The starting design was a 77-residue helical minibinder, modelled against the DUF309 domain-containing protein of Halalkalibacterium halodurans. All structures and effects described here were computed, and none was confirmed by experiment.

Target sequence: MYDEAFHEYLVYFHGFRDYFECHEVLEERWKQDPPGRRKPHWVALIQIAVGLYHERRGNEDGARKMYKNALRLISIEHAPLQELGLDPEKLSALVQNHLDLLGKRPFFDMNLPLAPDVLQYAQAKCREWGGVWGIDSDLTNIQLIEKHSTRDRSQVISERQRQLTLRDEQRKENETRG

Starting binder: MGLIERILDEVERIFEKRGYAYVSPEDVFPFLAKFADNPEVADVIDELYEMLMEYMIGLTDEDIREKIDELRRRARR

Here is the predicted structure of the unmutated complex.
């Protein structure tokens, strides 16, 4: 099943190692559903990226918490993860490996276990966006590593208002013959 | 005491009981889900879900306290 936000997540995740943007993209997708109908498999994928983000920046406690929670959600969300083109058993094994090695090895990136057609399409989108699929994190890039701390509260407020404006414009476009 | 204030009190209680650094969205989501079909509190529930998602990546404990206080002030008008 094709989902645009999931493919953007895949490009940020593998092509740019921008785990902060992985969180942003899937949070926006996740909140398109009403609060009581939001899908836990999006939270699992977000937590994998956020876990890597925290591990890479040296927050072991945050990483451990995210990996444990992601593993719990993966264990009960096999069907929707498979529908996206992920292998849930391999995904669990990868996250468990990062959890087991946390604090015992230098940081290393993860590559998600994707079905061949999903992988091929995501790699093409990655090339279109100028990314290099499978690139290693640049651990000297502080703006990427500490991206959450380079945004102030004014930027968060402005981004929320921008998102609300975009939703209004999309609704109007659909009403006038989208 | 209004429903919104009771919701905010319970969220704050979860944070205080577990210690802020140890709260994850899954500690709070089951409680929030109880209000899924209540339009009276829908905006507050949505903001709390978003707050929890941002807490995972970088909001501080003080940001959480400030957000809860902001929502209380809005509920009191």
């Amino acid at each position: 099943m094709y989902d645009e936000a999931f493919h953007e997540y895949l490009v940020y995740f593998h092509g740019f190692r921008d785990y902060f943007e992985c969180h942003e993209v899937l949070e926006e997708r996740w909140k398109q559903d009403p609060p009581g109908r939001r899908k836990p498999h999006w939270v699992a994928l977000i937590q994998i990226a956020v876990g890597l983000y925290h591990e890479r920046r040296g927050n072991e406690d945050g990483a451990r918490k995210m990996y444990k929670n992601a593993l719990r959600l993966i264990s009960i969300e096999h069907a929707p993860l498979q529908e996206l083109g992920l292998d849930p058993e391999k995904l669990s094994a990868l996250v468990q490996n990062h959890l087991d090695l946390l604090g015992k090895r230098p940081f290393f990136d993860m590559n998600l276990p994707l079905a061949p057609d999903v992988l091929q399409y995501a790699q093409a989108k990655c090339r279109e966006w100028g990314g290099v699929w499978g690139i290693d994190s640049d651990l000297t890039n502080i703006q990427l590593i500490e991206k959450h701390s380079t945004r102030d509260r004014s930027q968060v407020i402005s981004e929320r208002q921008r998102q609300l404006t975009l939703r209004d414009e999309q609704r109007k476009e659909n009403e006038t013959r989208g | 005491m209004g429903l919104i204030e009771r919701i905010l009190d319970e969220v704050e209680r979860i944070f205080e009981k577990r210690g802020y650094a140890y709260v994850s969205p899954e500690d709070v989501f089951p409680f929030l889900a109880k209000f899924a079909d209540n339009p009276e509190v829908a905006d507050v529930i949505d903001e709390l879900y978003e707050m929890l998602m941002e807490y995972m990546i970088g909001l501080t404990d003080e940001d959480i306290r400030e957000k809860i206080d902001e929502l209380r002030r809005r509920a009191r008008r």

The binder's third helix supplied much of the interface. Its Ile57 sat among target Phe20, His23, Val50 and Tyr53, Met56 lay against target Gln47 and Met66, and Met53 against target Glu27, Trp30 and Ile46. Binder Tyr49 rested on target Trp30 and Pro35, while Asp46 and Glu50 formed salt bridges with target Arg38 and Lys31. From the second helix, binder Phe29 met target Trp30 and Val43, and Glu26 hydrogen-bonded to target Gln47. The preceding loop made hydrogen bonds to target Lys65 and Asn69.

With A21W + A36Y, predicted affinity decreased sharply, and the binder could not be placed reliably. Both substitutions replaced small loop residues with bulky aromatics. Binder Ala21 had hydrogen-bonded through its backbone to target Lys65, and Ala36 had grazed target Gly36. Crowding or altered loop shapes were possible causes, but neither substitution was isolated.

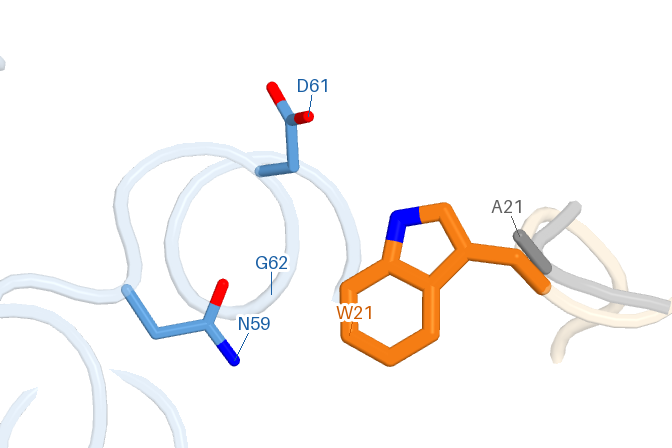
A21W near target Asn59, Asp61 and Gly62, with the old side chain gray, the new one orange and target residues blue. The close-ups each come from a single predicted structure, whose polar contacts are dashed; some don't hold up in repeat predictions, and the text doesn't count them.

M53K + I57T was predicted to be strongly deleterious and gave no dependable binding arrangement. Binder Met53 and Ile57 had covered a largely hydrophobic surface that included target Trp30, Ile46, Phe20 and Val50. A charged lysine and a smaller, polar threonine probably suited it poorly, since burying polar groups without partners is costly.

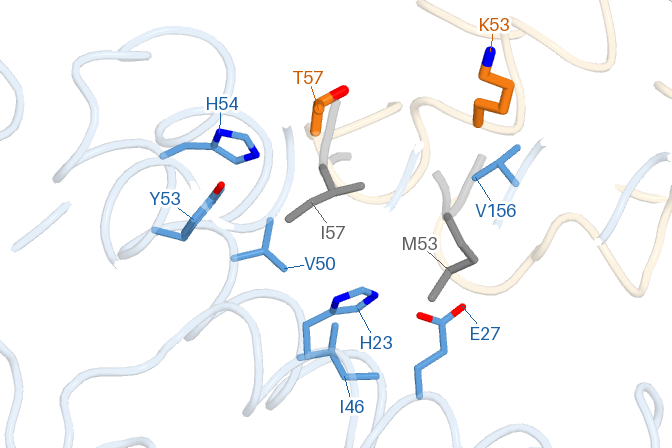
M53K + I57T with target His23, Glu27, Ile46, Val50 and Tyr53.

The modelled interaction got much weaker with E26N + M56V, and the binder's position became uncertain. Binder Glu26 had hydrogen-bonded to target Gln47, and Met56 had reached Gln47 and Met66. Both replacements were shorter and may have fallen short of those partners. Valine is also less favorable in a helix than methionine.

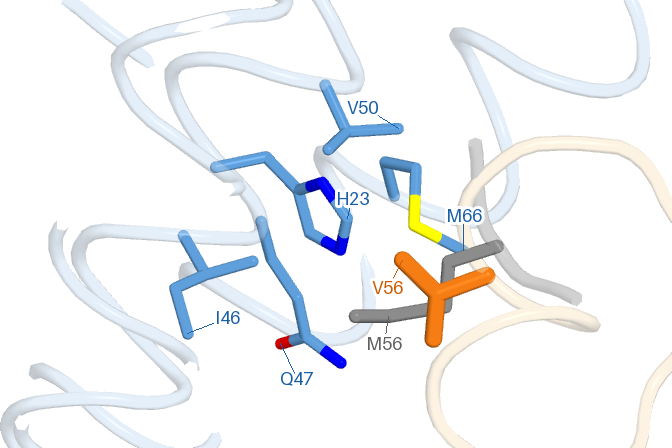
M56V with target His23, Ile46, Gln47, Val50 and Met66.

E47R + M53Q brought a large decrease in predicted affinity, leaving no trustworthy model of the complex. Binder Glu47 had made no lasting target contact, so suspicion fell on Met53. Glutamine has a similar length but would offer target Trp30 and Ile46 a polar amide. An effect of the charge reversal at binder position 47 could not be excluded.

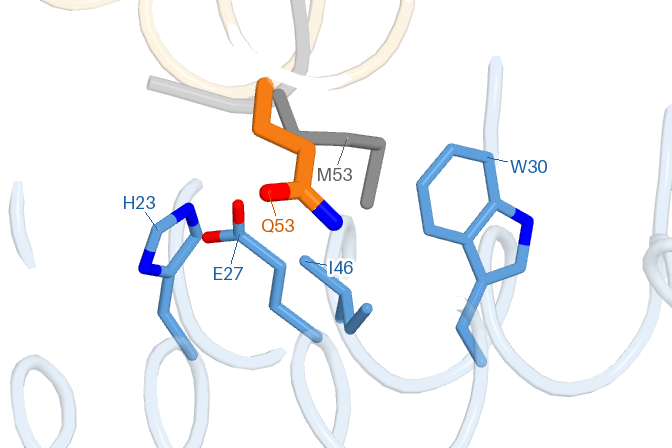
M53Q, laid onto the earlier design's pose, with target His23, Glu27, Trp30 and Ile46.

For E26I + Y49K, the prediction was strongly deleterious, again without a credible placement. Isoleucine could not reproduce binder Glu26's side-chain hydrogen bonding with target Gln47. Lysine removed the binder Tyr49 ring from target Trp30 and Pro35 and may have brought positive charge near target Arg38. Either substitution could have been responsible.

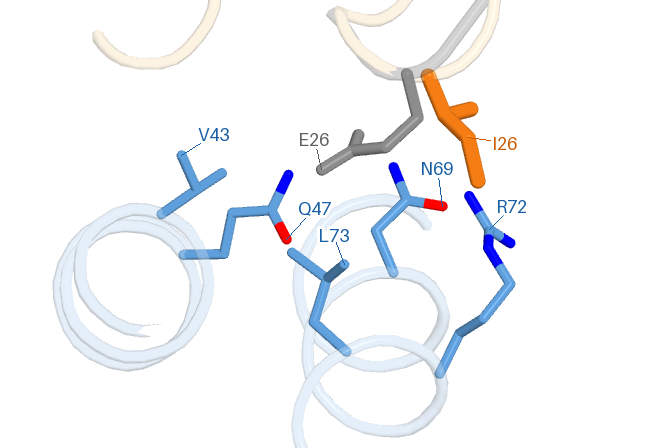
E26I, laid onto the earlier design's pose, with target Val43, Gln47, Asn69, Arg72 and Leu73.

Y22D + R77Q increased predicted affinity greatly and became the best design so far. Direct contacts did not explain this: binder residue 22 only brushed target Lys65 before and after, and residue 77 had no persistent partner. Elsewhere, binder Asp27 gained a salt bridge with target Arg72, Ser24 settled against target Asn69, and the backbone bond to Lys65 passed from binder Ala21 to Tyr20. The bridge from binder Asp46 to target Arg38 was lost. A reseated loop or a more negative binder may have helped.

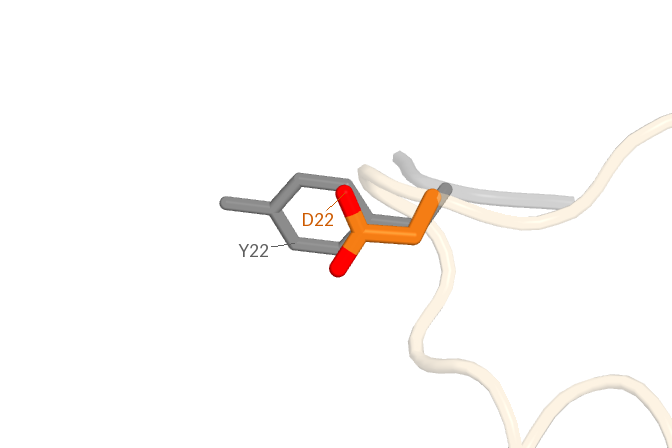
Y22D, with the old binder laid onto the new pose and no target residue close enough to be drawn.

On this new background, A36G + I57F made the modelled interaction much weaker. Binder Phe57 kept isoleucine's neighbors, target Phe20, His23, Val50 and Tyr53, while Gly36 only skimmed the target Pro35 that alanine had rested on. The binder's recently gained contacts with target Asn69 and Arg72 disappeared. The larger ring may have shifted the helix, or glycine may have loosened the loop.

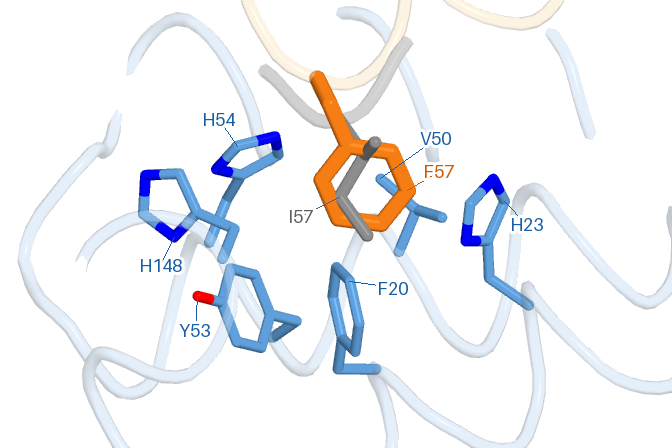
I57F with target Phe20, His23, Val50, Tyr53 and His54.

Predicted affinity fell steeply with D46H + Y55K. Binder His46 leaned on target Pro35 and Arg38, where aspartate had only grazed Pro35, and Lys55 lost tyrosine's faint contact with target Lys65. The binder shifted, gaining a bridge from Glu50 to target Lys31 but losing the one from Asp27 to target Arg72. The added positive charge may have suited this arginine- and lysine-rich surface poorly.

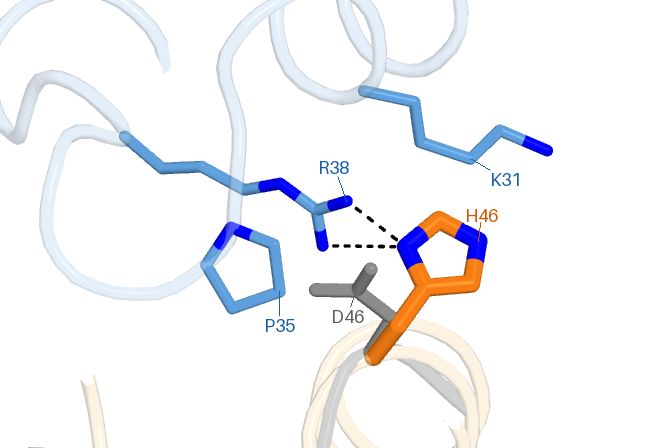
D46H with target Lys31, Pro35 and Arg38, the old binder laid onto the new pose.

Y49E, a single substitution, was predicted to be beneficial and was carried forward. Like tyrosine, binder Glu49 lay against target Trp30 and Pro35. Its hydrogen bond went to the backbone of target Gly36 instead of Pro35, and it added a salt bridge with target Arg38. Glutamate apparently kept enough nonpolar contact through its methylene groups while supplying a complementary charge. Farther away, binder Pro25 came to rest on target Val43, and Ala21 regained its bond to target Lys65.

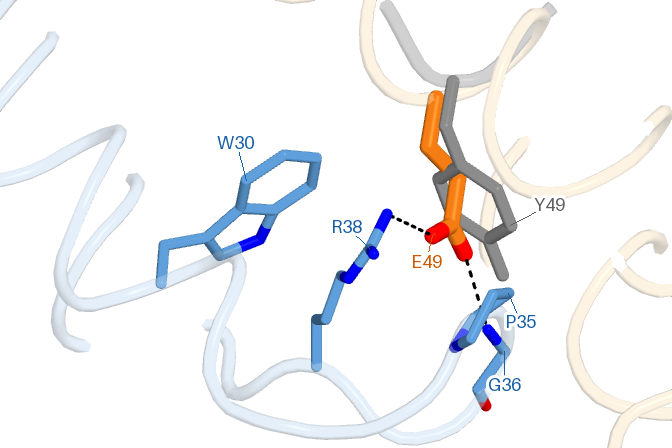
Y49E with target Trp30, Pro35, Gly36 and Arg38.

The modelled interaction got weaker with V23E + A36E. Binder Val23 had made a backbone hydrogen bond to target Lys65, whereas Glu23 scarcely reached that residue, and binder Ala21 lost its bond too. Binder Glu36 lay against target Gly36 and Arg37 as alanine had, without forming a salt bridge. Acidic residues near basic ones were evidently not enough, perhaps because the loop facing Lys65 was disturbed.

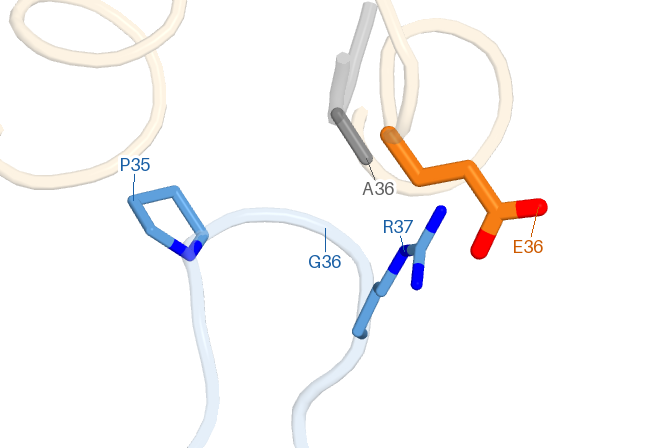
A36E with target Pro35, Gly36 and Arg37.

Predicted affinity increased with S24A + E26Q, which became the best design so far. Binder Ala24 stayed against target Asn69 but lacked serine's hydrogen bond to target Arg72. Binder Gln26 gave up glutamate's salt bridge with Arg72, instead hydrogen-bonding to target Gln47 and the Asn69 backbone while lying against Asn69, Arg72 and Leu73. An amide can both donate and accept hydrogen bonds, which plausibly suited this site, although the two substitutions were never separated.

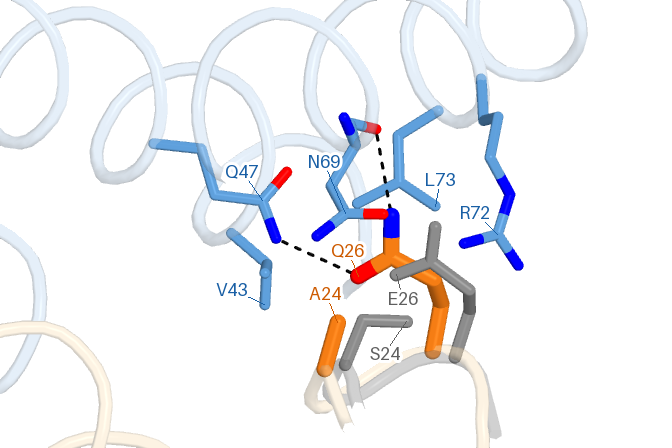
S24A + E26Q with target Val43, Gln47, Asn69, Arg72 and Leu73.

P25H was predicted to be deleterious. Binder Pro25, near the start of the second helix, had rested on target Val43, while histidine made only glancing contact with target Gln47 and Asn69. Binder Val23 lost its bond to target Lys65, and Ala24 left Asn69. Proline probably provided both a compact nonpolar contact and a rigid backbone that positioned the adjoining loop.

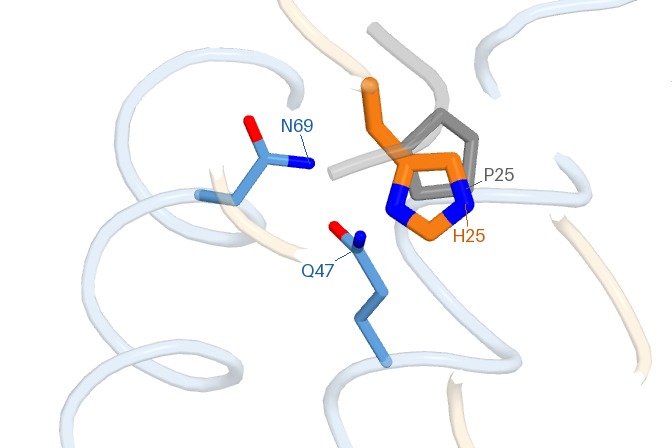
P25H with target Gln47 and Asn69, the old binder laid onto the new pose.

With P25F + A36Y, the modelled interaction weakened greatly. Binder Phe25 met target Met66 and Asn69 instead of Val43, and Tyr36 lay on target Pro35 and Gly36, where alanine had met Gly36 and Arg37. Binder Ala21 and Val23 both lost their backbone bonds to target Lys65. This echoed the loop disturbance seen with P25H, though the tyrosine may also have contributed.

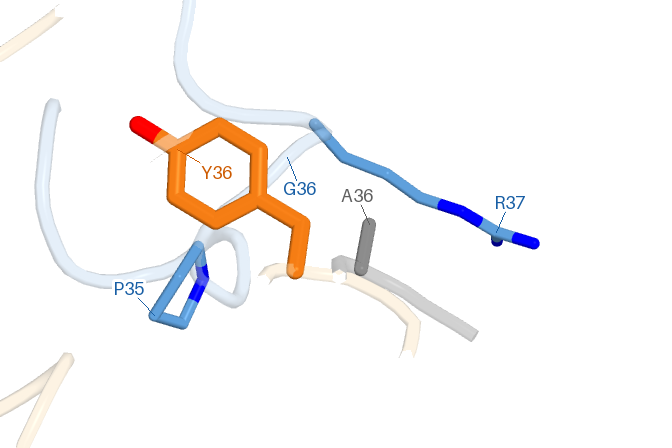
A36Y with target Pro35, Gly36 and Arg37.

A large drop in predicted affinity followed I45T + E49A. Binder Thr45 no longer reached target Pro35 as isoleucine had. Binder Ala49 kept contact with target Trp30 but lost Pro35, the Gly36 hydrogen bond and the Arg38 salt bridge. The bridge between binder Asp37 and target Arg37 also vanished, suggesting that the shorter side chains together released this target loop.

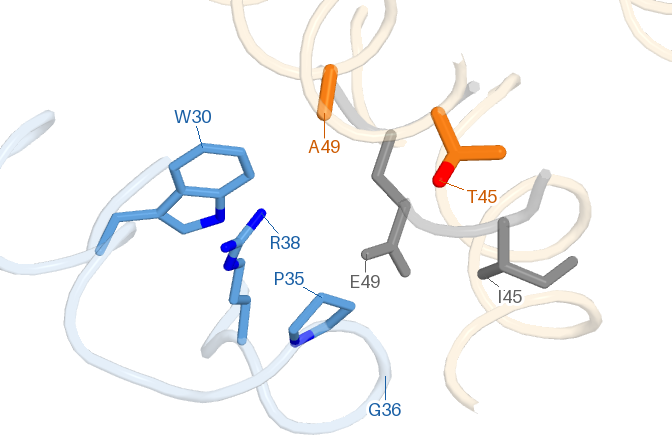
I45T + E49A with target Trp30, Pro35, Gly36 and Arg38.

A21D + I45L was predicted to be roughly neutral and was not kept. Binder Asp21 retained the hydrogen bond to target Lys65, which ran through the backbone and so did not require alanine. Binder Leu45 touched target Pro35 more lightly than isoleucine had, and Gln26 eased away from target Arg72. Both substitutions seemed tolerated, unless opposing effects cancelled.

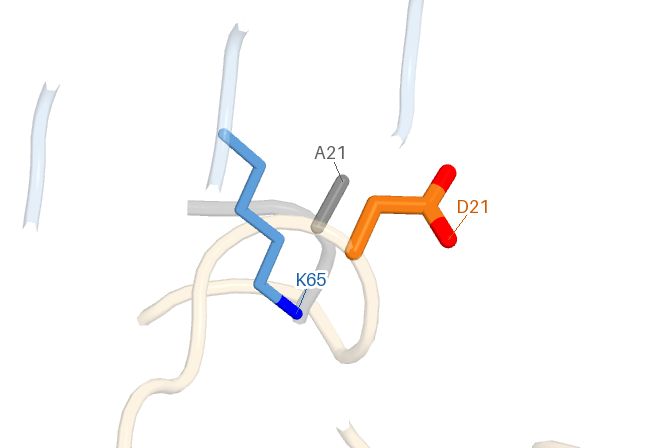
A21D with target Lys65.

Predicted affinity decreased for V23A + A42L. Binder Ala23 lost valine's backbone bond to target Lys65, and Leu42 was as marginal against target Pro35 as alanine had been. Binder Ala21 switched from Lys65 to target Asn69, and Gln26 lost its bond to target Gln47. Since glutamate at position 23 had also accompanied a loss of the Lys65 bonds, valine may have helped to shape this loop.

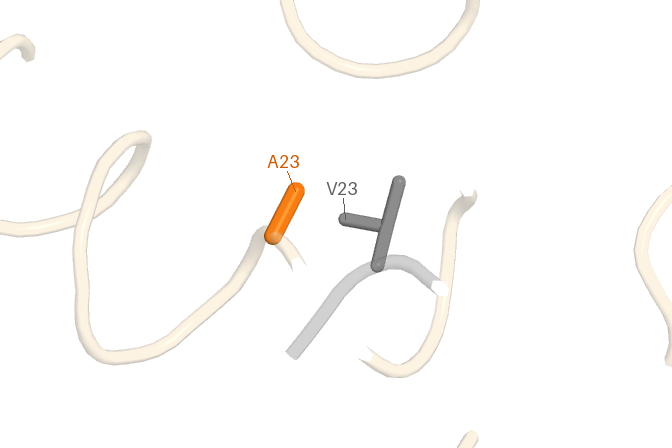
V23A, with no target residue close enough to be drawn.

D37Q + E49F was predicted to be highly deleterious, and no reliable complex emerged. The substitutions removed the charges that had paired binder Asp37 with target Arg37 and binder Glu49 with target Arg38. Tyrosine had been accommodated at position 49, so ring size alone was an unlikely cause. More plausibly, the target loop needed polar partners, and phenylalanine offered neither a charge nor a hydroxyl.

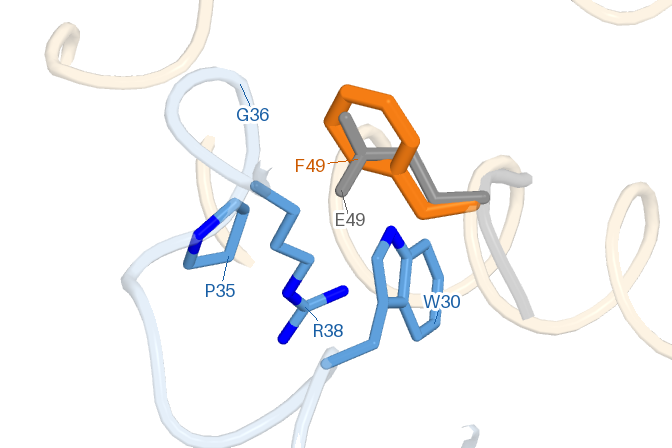
E49F, laid onto the earlier design's pose, with target Trp30, Pro35, Gly36 and Arg38.

The modelled interaction became far weaker with D27E + I57Y. Binder Glu27 kept aspartate's charge but lost the salt bridge with target Arg72. Binder Tyr57 stayed against target Phe20 and His23 and hydrogen-bonded to His23, but lost isoleucine's contacts with Val50 and Tyr53. The binder shifted, and its residues 23 to 25 left their partners. A poor aromatic fit at position 57 was consistent with the I57F variant, but neither ring was tested alone.

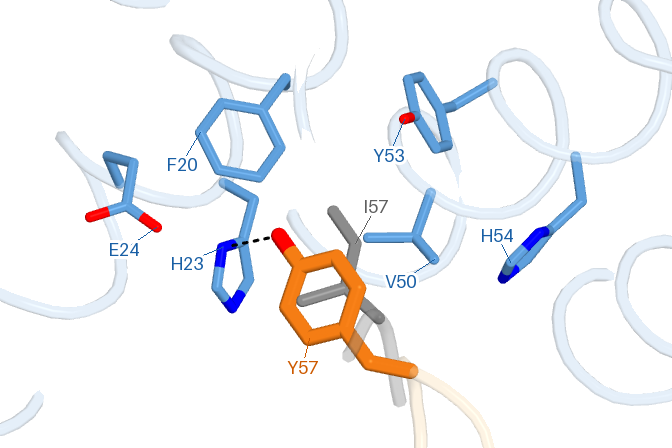
I57Y with target Phe20, His23, Glu24, Val50, Tyr53 and His54.

The best design overall carried Y22D + S24A + E26Q + Y49E + R77Q. Its predicted affinity was far higher than that of the starting design, and its interface was modelled with confidence.

Final binder: MGLIERILDEVERIFEKRGYADVAPQDVFPFLAKFADNPEVADVIDELEEMLMEYMIGLTDEDIREKIDELRRRARQ

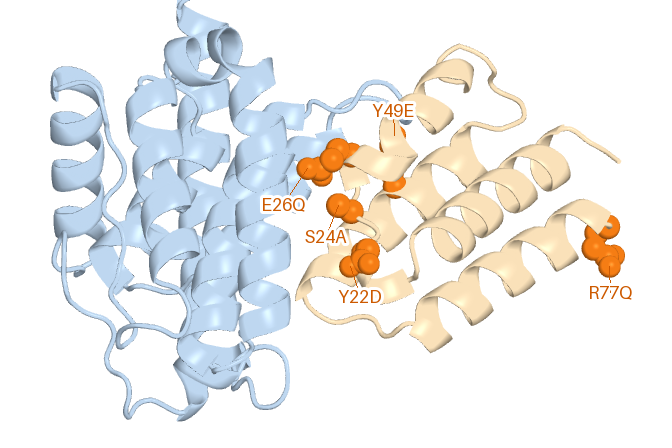
The whole final complex, with the target pale blue, the binder pale orange and side chains that differ from the start as orange spheres.

Taken together, the predictions favored nonpolar side chains on the binder's third helix: Ile57 among target Phe20, His23, Val50 and Tyr53, Met53 against target Trp30, and Met56 reaching target Met66. At the target loop spanning Pro35 to Arg38, they favored glutamate at binder position 49, the only gain traced to a single substitution, supported by Asp37, Asp46 and an aliphatic residue at 45. Around target Gln47, Lys65, Asn69 and Arg72, they favored binder Val23 and Pro25, probably for loop shape, Gln26 together with Ala24, and Asp27 for its salt bridge. Asp22 and Gln77 helped as a pair, for unclear reasons.

The predictions argued against polar replacements at binder position 53, polar or aromatic ones at 57, shortening Met56, putting bulky rings at 25 or 36, and removing the acids that faced the target's arginine-bearing loop. Most of these cautions came from paired substitutions, so the share belonging to each position remained uncertain.